# Editing a minibinder against an Actinomycetes sporulation protein

Target sequence: MVFRKLMAAFGAGVEVDTVLQTSTVRPGETLAGTVNFRGGASDYKVEGIFVDFTAVVEVESGDSEYKQTHSFLRQQVAGPFHLQPNAVHAQPFQIPVPWETPISAIGGHPLRGMTLGVATELSLAGALDKGDLDPLFVNPLPIQEHLITALDRMGFRFSKADLERGTLQGSRMPFYQEIEYYAGPQWSRHFQALELTFITGPNAMDVILEADKRGGFISSGHDVYNRFTVPLNGNPAAAEQALAAGLQSMAQRRGWF

Starting binder: GVDDLIARMVRVIKNHPKFGEKGSRVTKIQEKEDDDDDTEIIVVELELDGEKPKIEVKFRDDDGKPSIKLTFKYDDVEEVVNLSD

Predicted structure:
């Protein structure tokens, strides 16, 4: 009797399996799926079914660096209700992909350093929650991909991408994405490394470029940077021209080192 | 009583800095055999951030006086919390 009460506190026999319509999305799209779940041996009051977008974020503490999983969107997709023993249910859902969602793949190839997921939580009153975790791949918007491809053509070589904790001006996220490049021969006498950050909204996107950024600081007074805004659905050629102008301005400020 | 004690156990686990993190989920529950008739032991394995931390839950009813001992096992750390009426 106590054993069964202890087992029930951990949701024994309750099963959750979320099936996504697709595991690959772009910022601003809608993700659809179904939460399949089954009752255990006990009756539970379900407080809700929640779907979260999650990201692994680099966090610094003193001299150490470690990773934490952060939820950056949480939606209740059902409940509350009673879950009868052994009852089988399917809950369809749709959830908006935030515009500021970091990208994690280009052309179907995962970016090194990026881990995104969809977490499902079945919240049980008086018990630990049961859940599921599915990988999520986020492809760039056309304008993001155009600028990334333009950097490659301009002689920058992709290194890695990661998420840093912190909220940039104009962002709603508790973290920001850095897409890191090594500078090729035509740029290397001005700076050695370039970091790219997007702050994307429904109508416009801010582009932040930073040369030779030091460690985990968002920005320093010693770093050379440029920030410009492009329309989200604007002319790709104009966006590329703004990128080139920004890089040339940064190179001129650096001069010969 | 027992029900109140189990409810307190759930709150302690949900508020734990490691085991109460979002995305933490129970993946395995095992009963441990114990020759003591007034003792129940289960080991709960969770999944979190690619790790598999564990909670050992020891319930004891000493002549109508129930208690729970929680042993949190993660990152080579053992942390004990005792609950009683």
């Amino acid at each position: 009797m106590v054993f069964r009460k202890l087992m029930a506190a951990f949701g024994a026999g309750v099963e959750v399996d979320t099936v996504l319509q697709t595991s690959t999305v772009r910022p601003g799209e809608t993700l659809a799926g179904t939460v399949n779940f089954r009752g255990g041996a006990s009756d539970y009051k379900v407080e809700g079914i929640f779907v979260d977008f999650t990201a692994v974020v680099e966090v610094e503490s003193g001299d150490s660096e470690y990773k934490q999983t952060h939820s950056f969107l949480r939606q209740q997709v059902a409940g509350p209700f009673h879950l009868q023993p052994n009852a089988v249910h399917a809950q369809p859902f749709q959830i908006p992909v935030p515009w500021e969602t970091p990208i994690s793949a280009i052309g179907g190839h995962p970016l090194r350093g990026m881990t995104l997921g969809v977490a499902t939580e079945l919240s049980l009153a008086g018990a630990l929650d049961k859940g599921d975790l599915d990988p999520l791949f986020v492809n760039p918007l056309p304008i993001q991909e155009h600028l990334i491809t333009a950097l490659d053509r301009m002689g920058f070589r992709f290194s890695k991408a990661d998420l840093e904790r912190g909220t940039l001006q104009g962002s709603r996220m508790p973290f920001y994405q850095e897409i890191e490049y090594y500078a090729g021969p035509q740029w290397s006498r001005h700076f050695q490394a370039l970091e790219l950050t997007f702050i994307t909204g429904p109508n416009a996107m801010d582009v932040i470029l930073e040369a030779d950024k030091r460690g985990g600081f968002i920005s320093s007074g010693h770093d050379v940077y440029n920030r410009f805004t492009v329309p989200l659905n604007g002319n790709p050629a104009a966006a590329e021209q703004a990128l080139a102008a920004g890089l040339q301005s940064m190179a001129q400020r650096r001069g010969w080192f | 009583g027992v029900d109140d004690l189990i409810a307190r156990m759930v709150r302690v686990i949900k508020n734990h800095p490691k085991f109460g993190e979002k995305g933490s989920r129970v993946t395995k529950i095992q009963e441990k055999e114990d020759d003591d008739d007034d003792t129940e032991i289960i080991v709960v394995e969770l999944e979190l951030d690619g790790e598999k931390p564990k909670i050992e839950v020891k319930f004891r009813d000493d002549d109508g006086k129930p208690s729970i001992k929680l042993t949190f096992k993660y990152d080579d750390v053992e942390e004990v919390v005792n609950l009683s009426d």

All structures and binding outcomes here are computed predictions, and none has been measured.

## Step 1: E to Q at position 21, D to N at position 49

What happens when two acidic loop residues become amides?

Result: The design is predicted to bind better and becomes the current lead. N49 keeps the hydrogen bond D49 made to target T69, and Q21 now grazes that threonine. Binder K22 also gains a salt bridge to target E121. Shedding negative charge may suit this patch, though neither edit is tested alone.

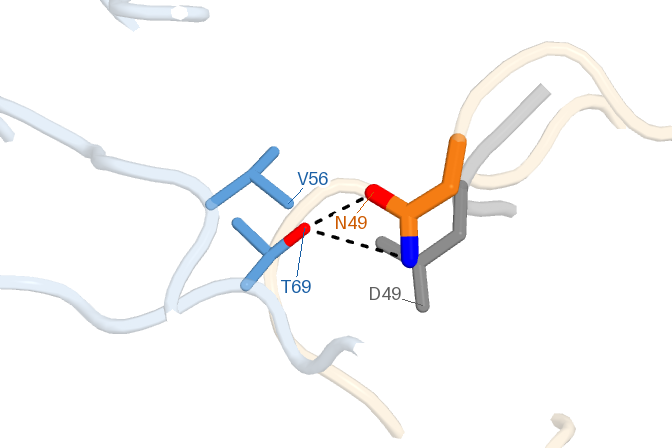
D to N at position 49 near target V56 and T69, with the old side chain gray, the new one orange and target residues blue. Throughout, dashed lines are the polar contacts of just the one model drawn; the text goes by what most predictions agree on, which may be fewer bonds.

## Step 2: K to R at position 22

How does arginine compare with lysine in this loop?

Result: Predicted binding is about the same, so the current lead stays. Both residues form a salt bridge with target E121 while sitting near the positive target R74. Arginine adds contact with R74, but probably keeps the same mix of attraction and repulsion.

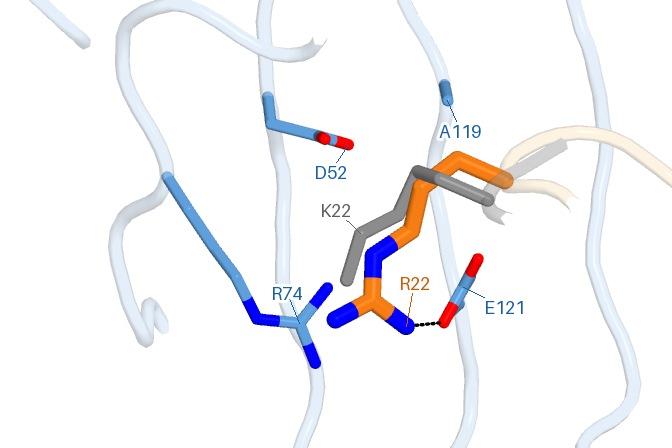
K to R at position 22 near target R74 and E121.

## Step 3: D to M at position 3, M to F at position 9, I to H at position 29, E to K at position 40

What follows from editing the first helix and two strands together?

Result: The modelled interface deteriorates sharply, and the edits are dropped. Position 3 loses its salt bridge to target K5. H29 retains target M7 but loses A12, and binder I6 and I42 lose target L6 and F10, respectively. F9 adds contact with target A9, and K40 leans on target F3. Disturbed hydrophobic packing is a plausible cause, but no single edit can be blamed.

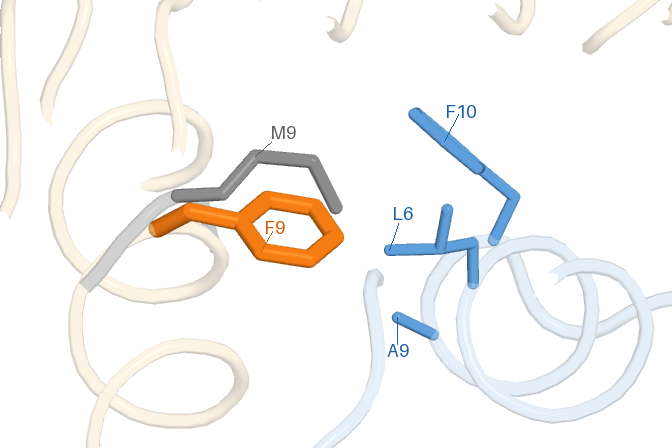
M to F at position 9 near target L6, A9 and F10.

## Step 4: E to G at position 31, K to D at position 32, V to I at position 44, E to D at position 56

How does the design respond to edits across the sheet and an adjoining loop?

Result: The calculation shows no clear preference, and the current lead stands. G31 and D32 only brush target F3, while binder E33 and E40 take up contact with it. I44 meets target F10 as valine did, although binder I42 loses that ring. Position 56 stays off the interface. The gains and losses may cancel.

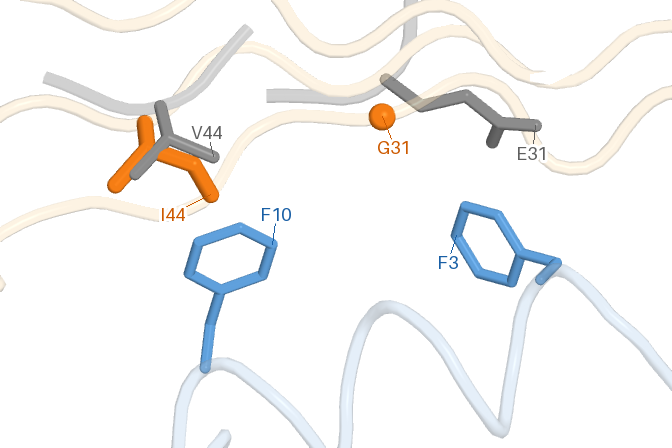
V to I at position 44 and E to G at position 31, with target F3 and F10.

## Step 5: M to G at position 9

What does removing this helix side chain do?

Result: This is a poorer predicted binder, so methionine stays. M9 rests against target L6 and F10, whereas glycine makes no lasting contact. The lost hydrophobic packing probably matters, and glycine also tends to destabilize helices.

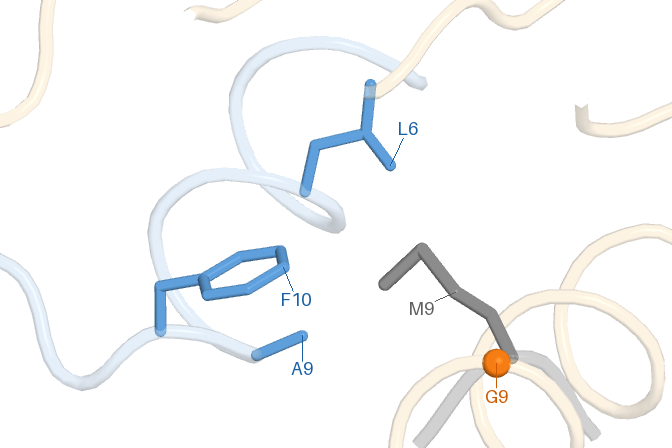
M to G at position 9 near target L6, A9 and F10.

## Step 6: V to I at position 26, I to M at position 29, E to P at position 31, I to L at position 42

What comes of reshaping the strands that face the target's first helix?

Result: The modelled interface improves, and all four edits enter the current lead. I26 sits against target F10, which valine only skimmed. M29 adds F10 to its contacts with target M7 and A12. L42 adds M7 to target F3, L6 and F10, while P31 keeps the F3 contact. Together they seem to fit this hydrophobic face more closely, though their individual shares are unknown.

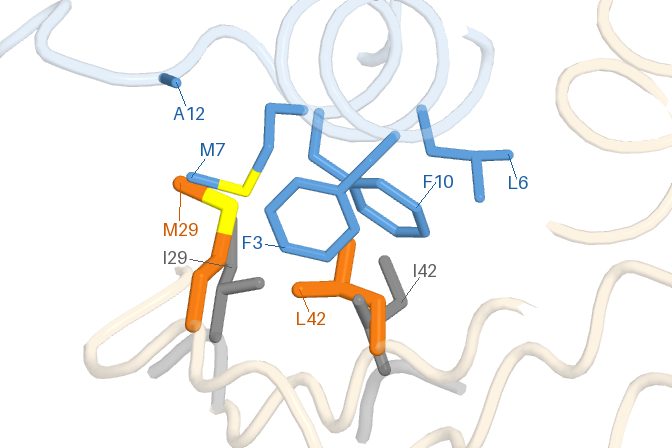
I to L at position 42 and I to M at position 29, with target F3, L6, M7, F10 and A12.

## Step 7: E to R at position 40

Does reversing a charge on the second strand matter?

Result: Predicted binding hardly moves, and E40 is kept. Arginine lies against target F3, which glutamate only grazed. However, binder L42 loses F3 and binder V2 loses target V2, so the new contact may simply replace others.

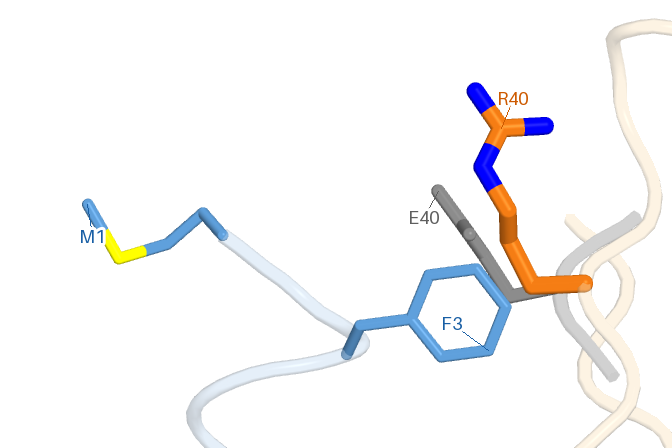
E to R at position 40 near target M1 and F3.

## Step 8: V to T at position 10, K to P at position 14, I to G at position 26, I to G at position 68

What happens with threonine and proline in the helix and two glycines in the sheet?

Result: The calculation strongly disfavors this set, and it is discarded. T10 and P14 still meet target L128, but T10 loses target A127, and P14 loses lysine's hydrogen bond to the A127 backbone and its salt bridge to target D129. G26 gives up target F10, and G68 no longer skims target L6. New contacts form elsewhere, including a backbone hydrogen bond from binder S24 to target D132. Lost packing and a strained fold could both contribute.

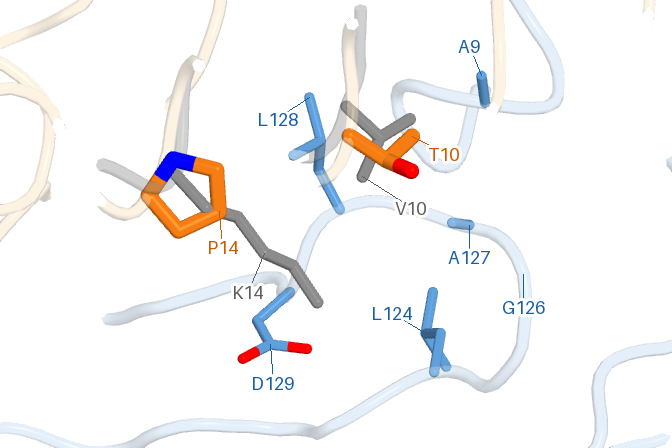
V to T at position 10 and K to P at position 14, near target A127, L128 and D129.

## Step 9: E to Y at position 40

How does an aromatic ring fare at this strand position?

Result: The design is predicted to bind about as well as the current lead, which is retained. Y40 contacts target V2 and F3, but binder V2 loses target V2 and binder V57 loses target L6. As with arginine, contact appears to be redistributed without net benefit.

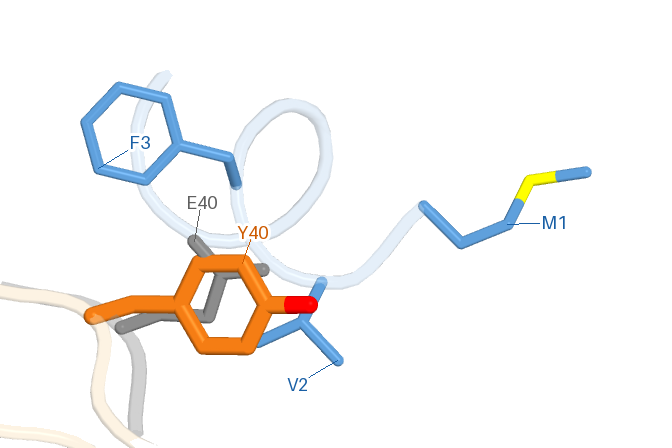
E to Y at position 40 near target M1, V2 and F3.

## Step 10: K to A at position 14, F to M at position 59

What is the effect of shortening a helix lysine and replacing a ring in the third strand?

Result: The modelled interface is about as good as before, and neither edit is adopted. A14 loses the hydrogen bond to target A127 and the salt bridge to D129, and only brushes L128. M59 meets target V2 as phenylalanine did. The lysine's polar contacts therefore seem dispensable, unless M59 compensates, and their loss alone is unlikely to explain step 8.

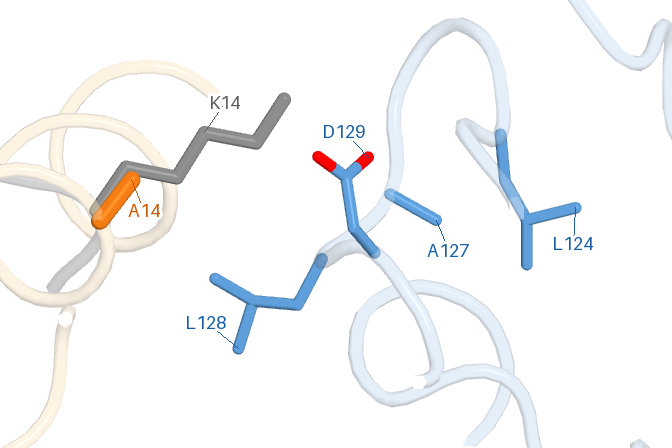
K to A at position 14 near target A127, L128 and D129.

## Step 11: D to Y at position 3, M to I at position 9, K to Y at position 22, I to W at position 55

What do three aromatic residues and a branched one bring?

Result: There is no clear predicted change, so the current lead remains. Y3 trades the salt bridge with target K5 for packing against it. I9 keeps target F10 but loses L6. Y22 exchanges lysine's charged neighbors for target T54, T69 and A119, and W55 newly reaches target L128. Helpful and harmful edits may be masking one another.

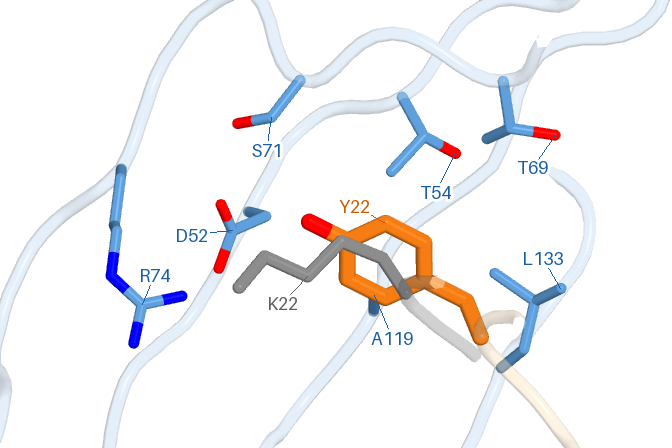
K to Y at position 22 near target T54, T69, R74 and A119.

## Step 12: I to M at position 26, L to W at position 42

How do a longer chain and a larger ring fit in the first two strands?

Result: The pair is predicted to bind worse and is set aside. M26 keeps target F10 and adds A12, but W42 loses the M7 and F10 contacts that leucine made. Binder M29 also loses target A12, and binder P31 loses target F3. Tryptophan may be too bulky here, although the edits are not separated.

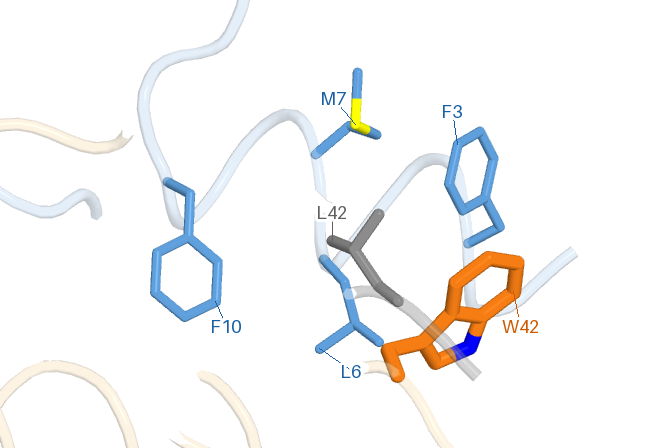
L to W at position 42 near target F3, L6, M7 and F10.

## Step 13: D to N at position 3, I to F at position 6, I to F at position 13, N to T at position 49

What happens when two helix isoleucines become rings and two polar residues change?

Result: The outcome is a much poorer predicted binder, and the current lead holds. N3 loses the salt bridge to target K5, while T49 makes only glancing contacts around target T69. Binder F6 still meets target K5 and L6, and F13 still meets target F10 and L128. Binder V2 and V57 lose target V2 and L6, respectively. The rings may crowd the helix, but the contacts do not fully explain so large a drop.

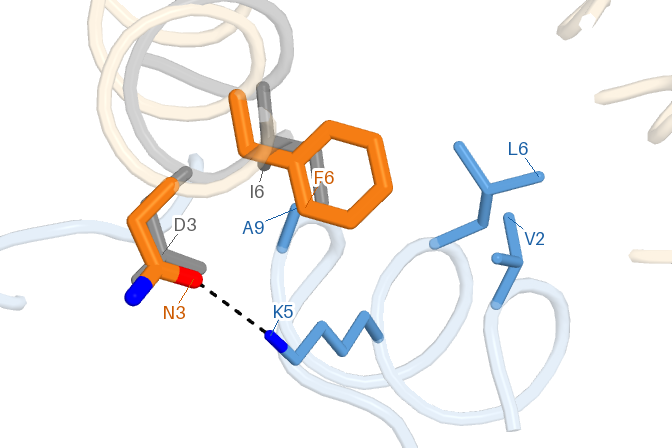
I to F at position 6 and D to N at position 3, near target V2, K5, L6 and A9.

## Step 14: K to P at position 22

How does proline behave in place of the loop lysine?

Result: The calculation favors proline, which joins the current lead. P22 nestles against target T69, giving up both the salt bridge to target E121 and the unfavorable closeness to target R74. Removing the charge may not be the whole reason, since the step 11 design with Y22 showed no gain. Proline may also hold the loop in a suitable shape.

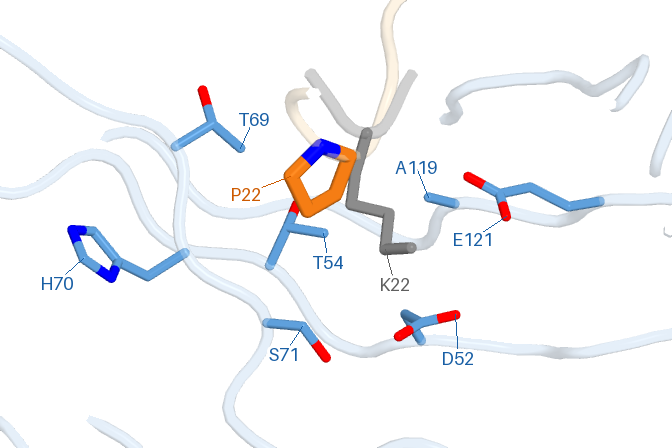
K to P at position 22 near target T54, T69 and E121.

## Step 15: P to F at position 31

What does a phenylalanine do opposite target F3?

Result: The modelled interface deteriorates, so P31 stays. F31 contacts target F3 just as proline did, but binder L42 loses F3 and binder V2 loses target V2. The larger ring may displace neighboring packing, though similar losses had little effect in step 7.

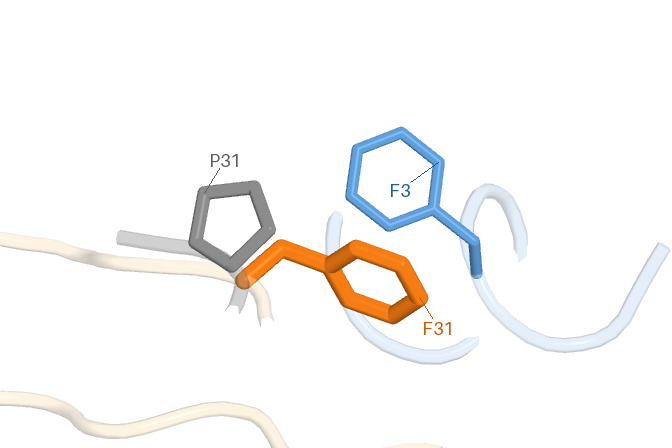
P to F at position 31 beside target F3.

## Step 16: Q to K at position 21

How does a positive charge compare with the loop's amide?

Result: Lysine is disfavored by the calculation and is not kept. In the current lead, Q21 hydrogen-bonds to the backbone of target T69. K21 only skims T69 and E121, forming no salt bridge. Losing the hydrogen bond is the likely cost.

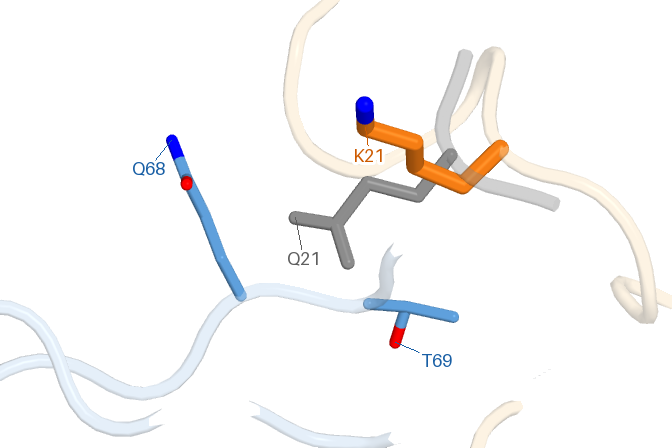
Q to K at position 21 near target Q68 and T69.

## Step 17: P to K at position 22, R to L at position 25

What happens when lysine returns to the loop alongside a leucine in the first strand?

Result: The design is predicted to bind worse, and both edits are dropped. K22 gives up proline's contact with target T69 and regains the E121 salt bridge, again close to target R74. L25 settles against target G131 and D132, which arginine only brushed. Step 14 suggests that losing proline is responsible, while leucine's own effect is unknown.

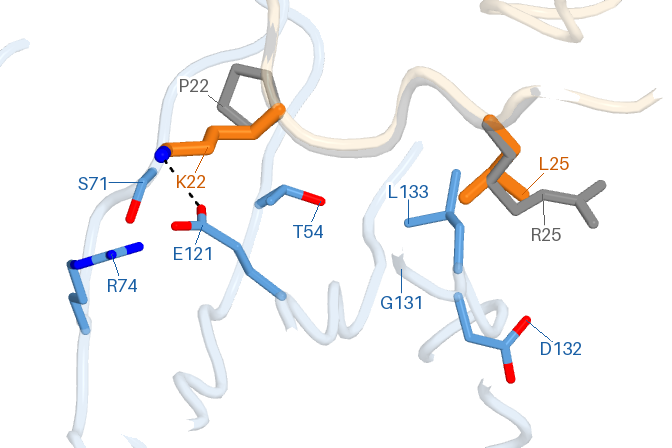
P to K at position 22 and R to L at position 25, near target R74, E121, G131 and D132.

## The final design

The best design is the one from step 14, which also carries the edits of steps 1 and 6. It is predicted to bind far better than the starting binder, with a confidently modelled interface.

Final binder: GVDDLIARMVRVIKNHPKFGQPGSRITKMQPKEDDDDDTEILVVELELNGEKPKIEVKFRDDDGKPSIKLTFKYDDVEEVVNLSD

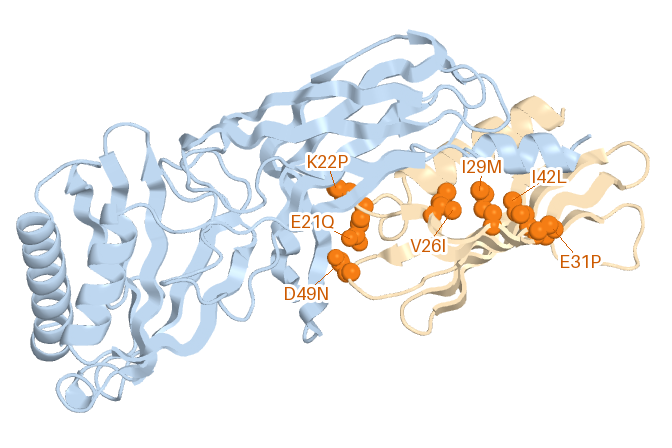
The final complex, with the target pale blue, the binder pale orange and side chains that differ from the start as orange spheres.

## What this target wants from a binder

The predictions favor close hydrophobic packing around target F3, L6, M7 and F10. Binder I6, M9 and I13 supply it from the helix, and I26, M29, P31, L42, V44 and V57 from the sheet, while V10 and I13 cover target L128. Medium-sized aliphatic side chains suit these positions, with compact proline at 31. Glycine at 9 and phenylalanine at 31 are each disfavored, as are the combinations containing rings at 6, 13 or 42.

Near target T69, the predictions favor uncharged loop residues: proline at 22 for packing, and amides at 21 and 49 for hydrogen bonds. Lysine is best avoided at 21 and 22.

Position 40 tolerates varied side chains, and the salt bridges from binder D3 and K14 can each be lost in designs with similar predicted binding. Overall, the predictions favor a snug fit and a well-shaped loop over added bulk or charge.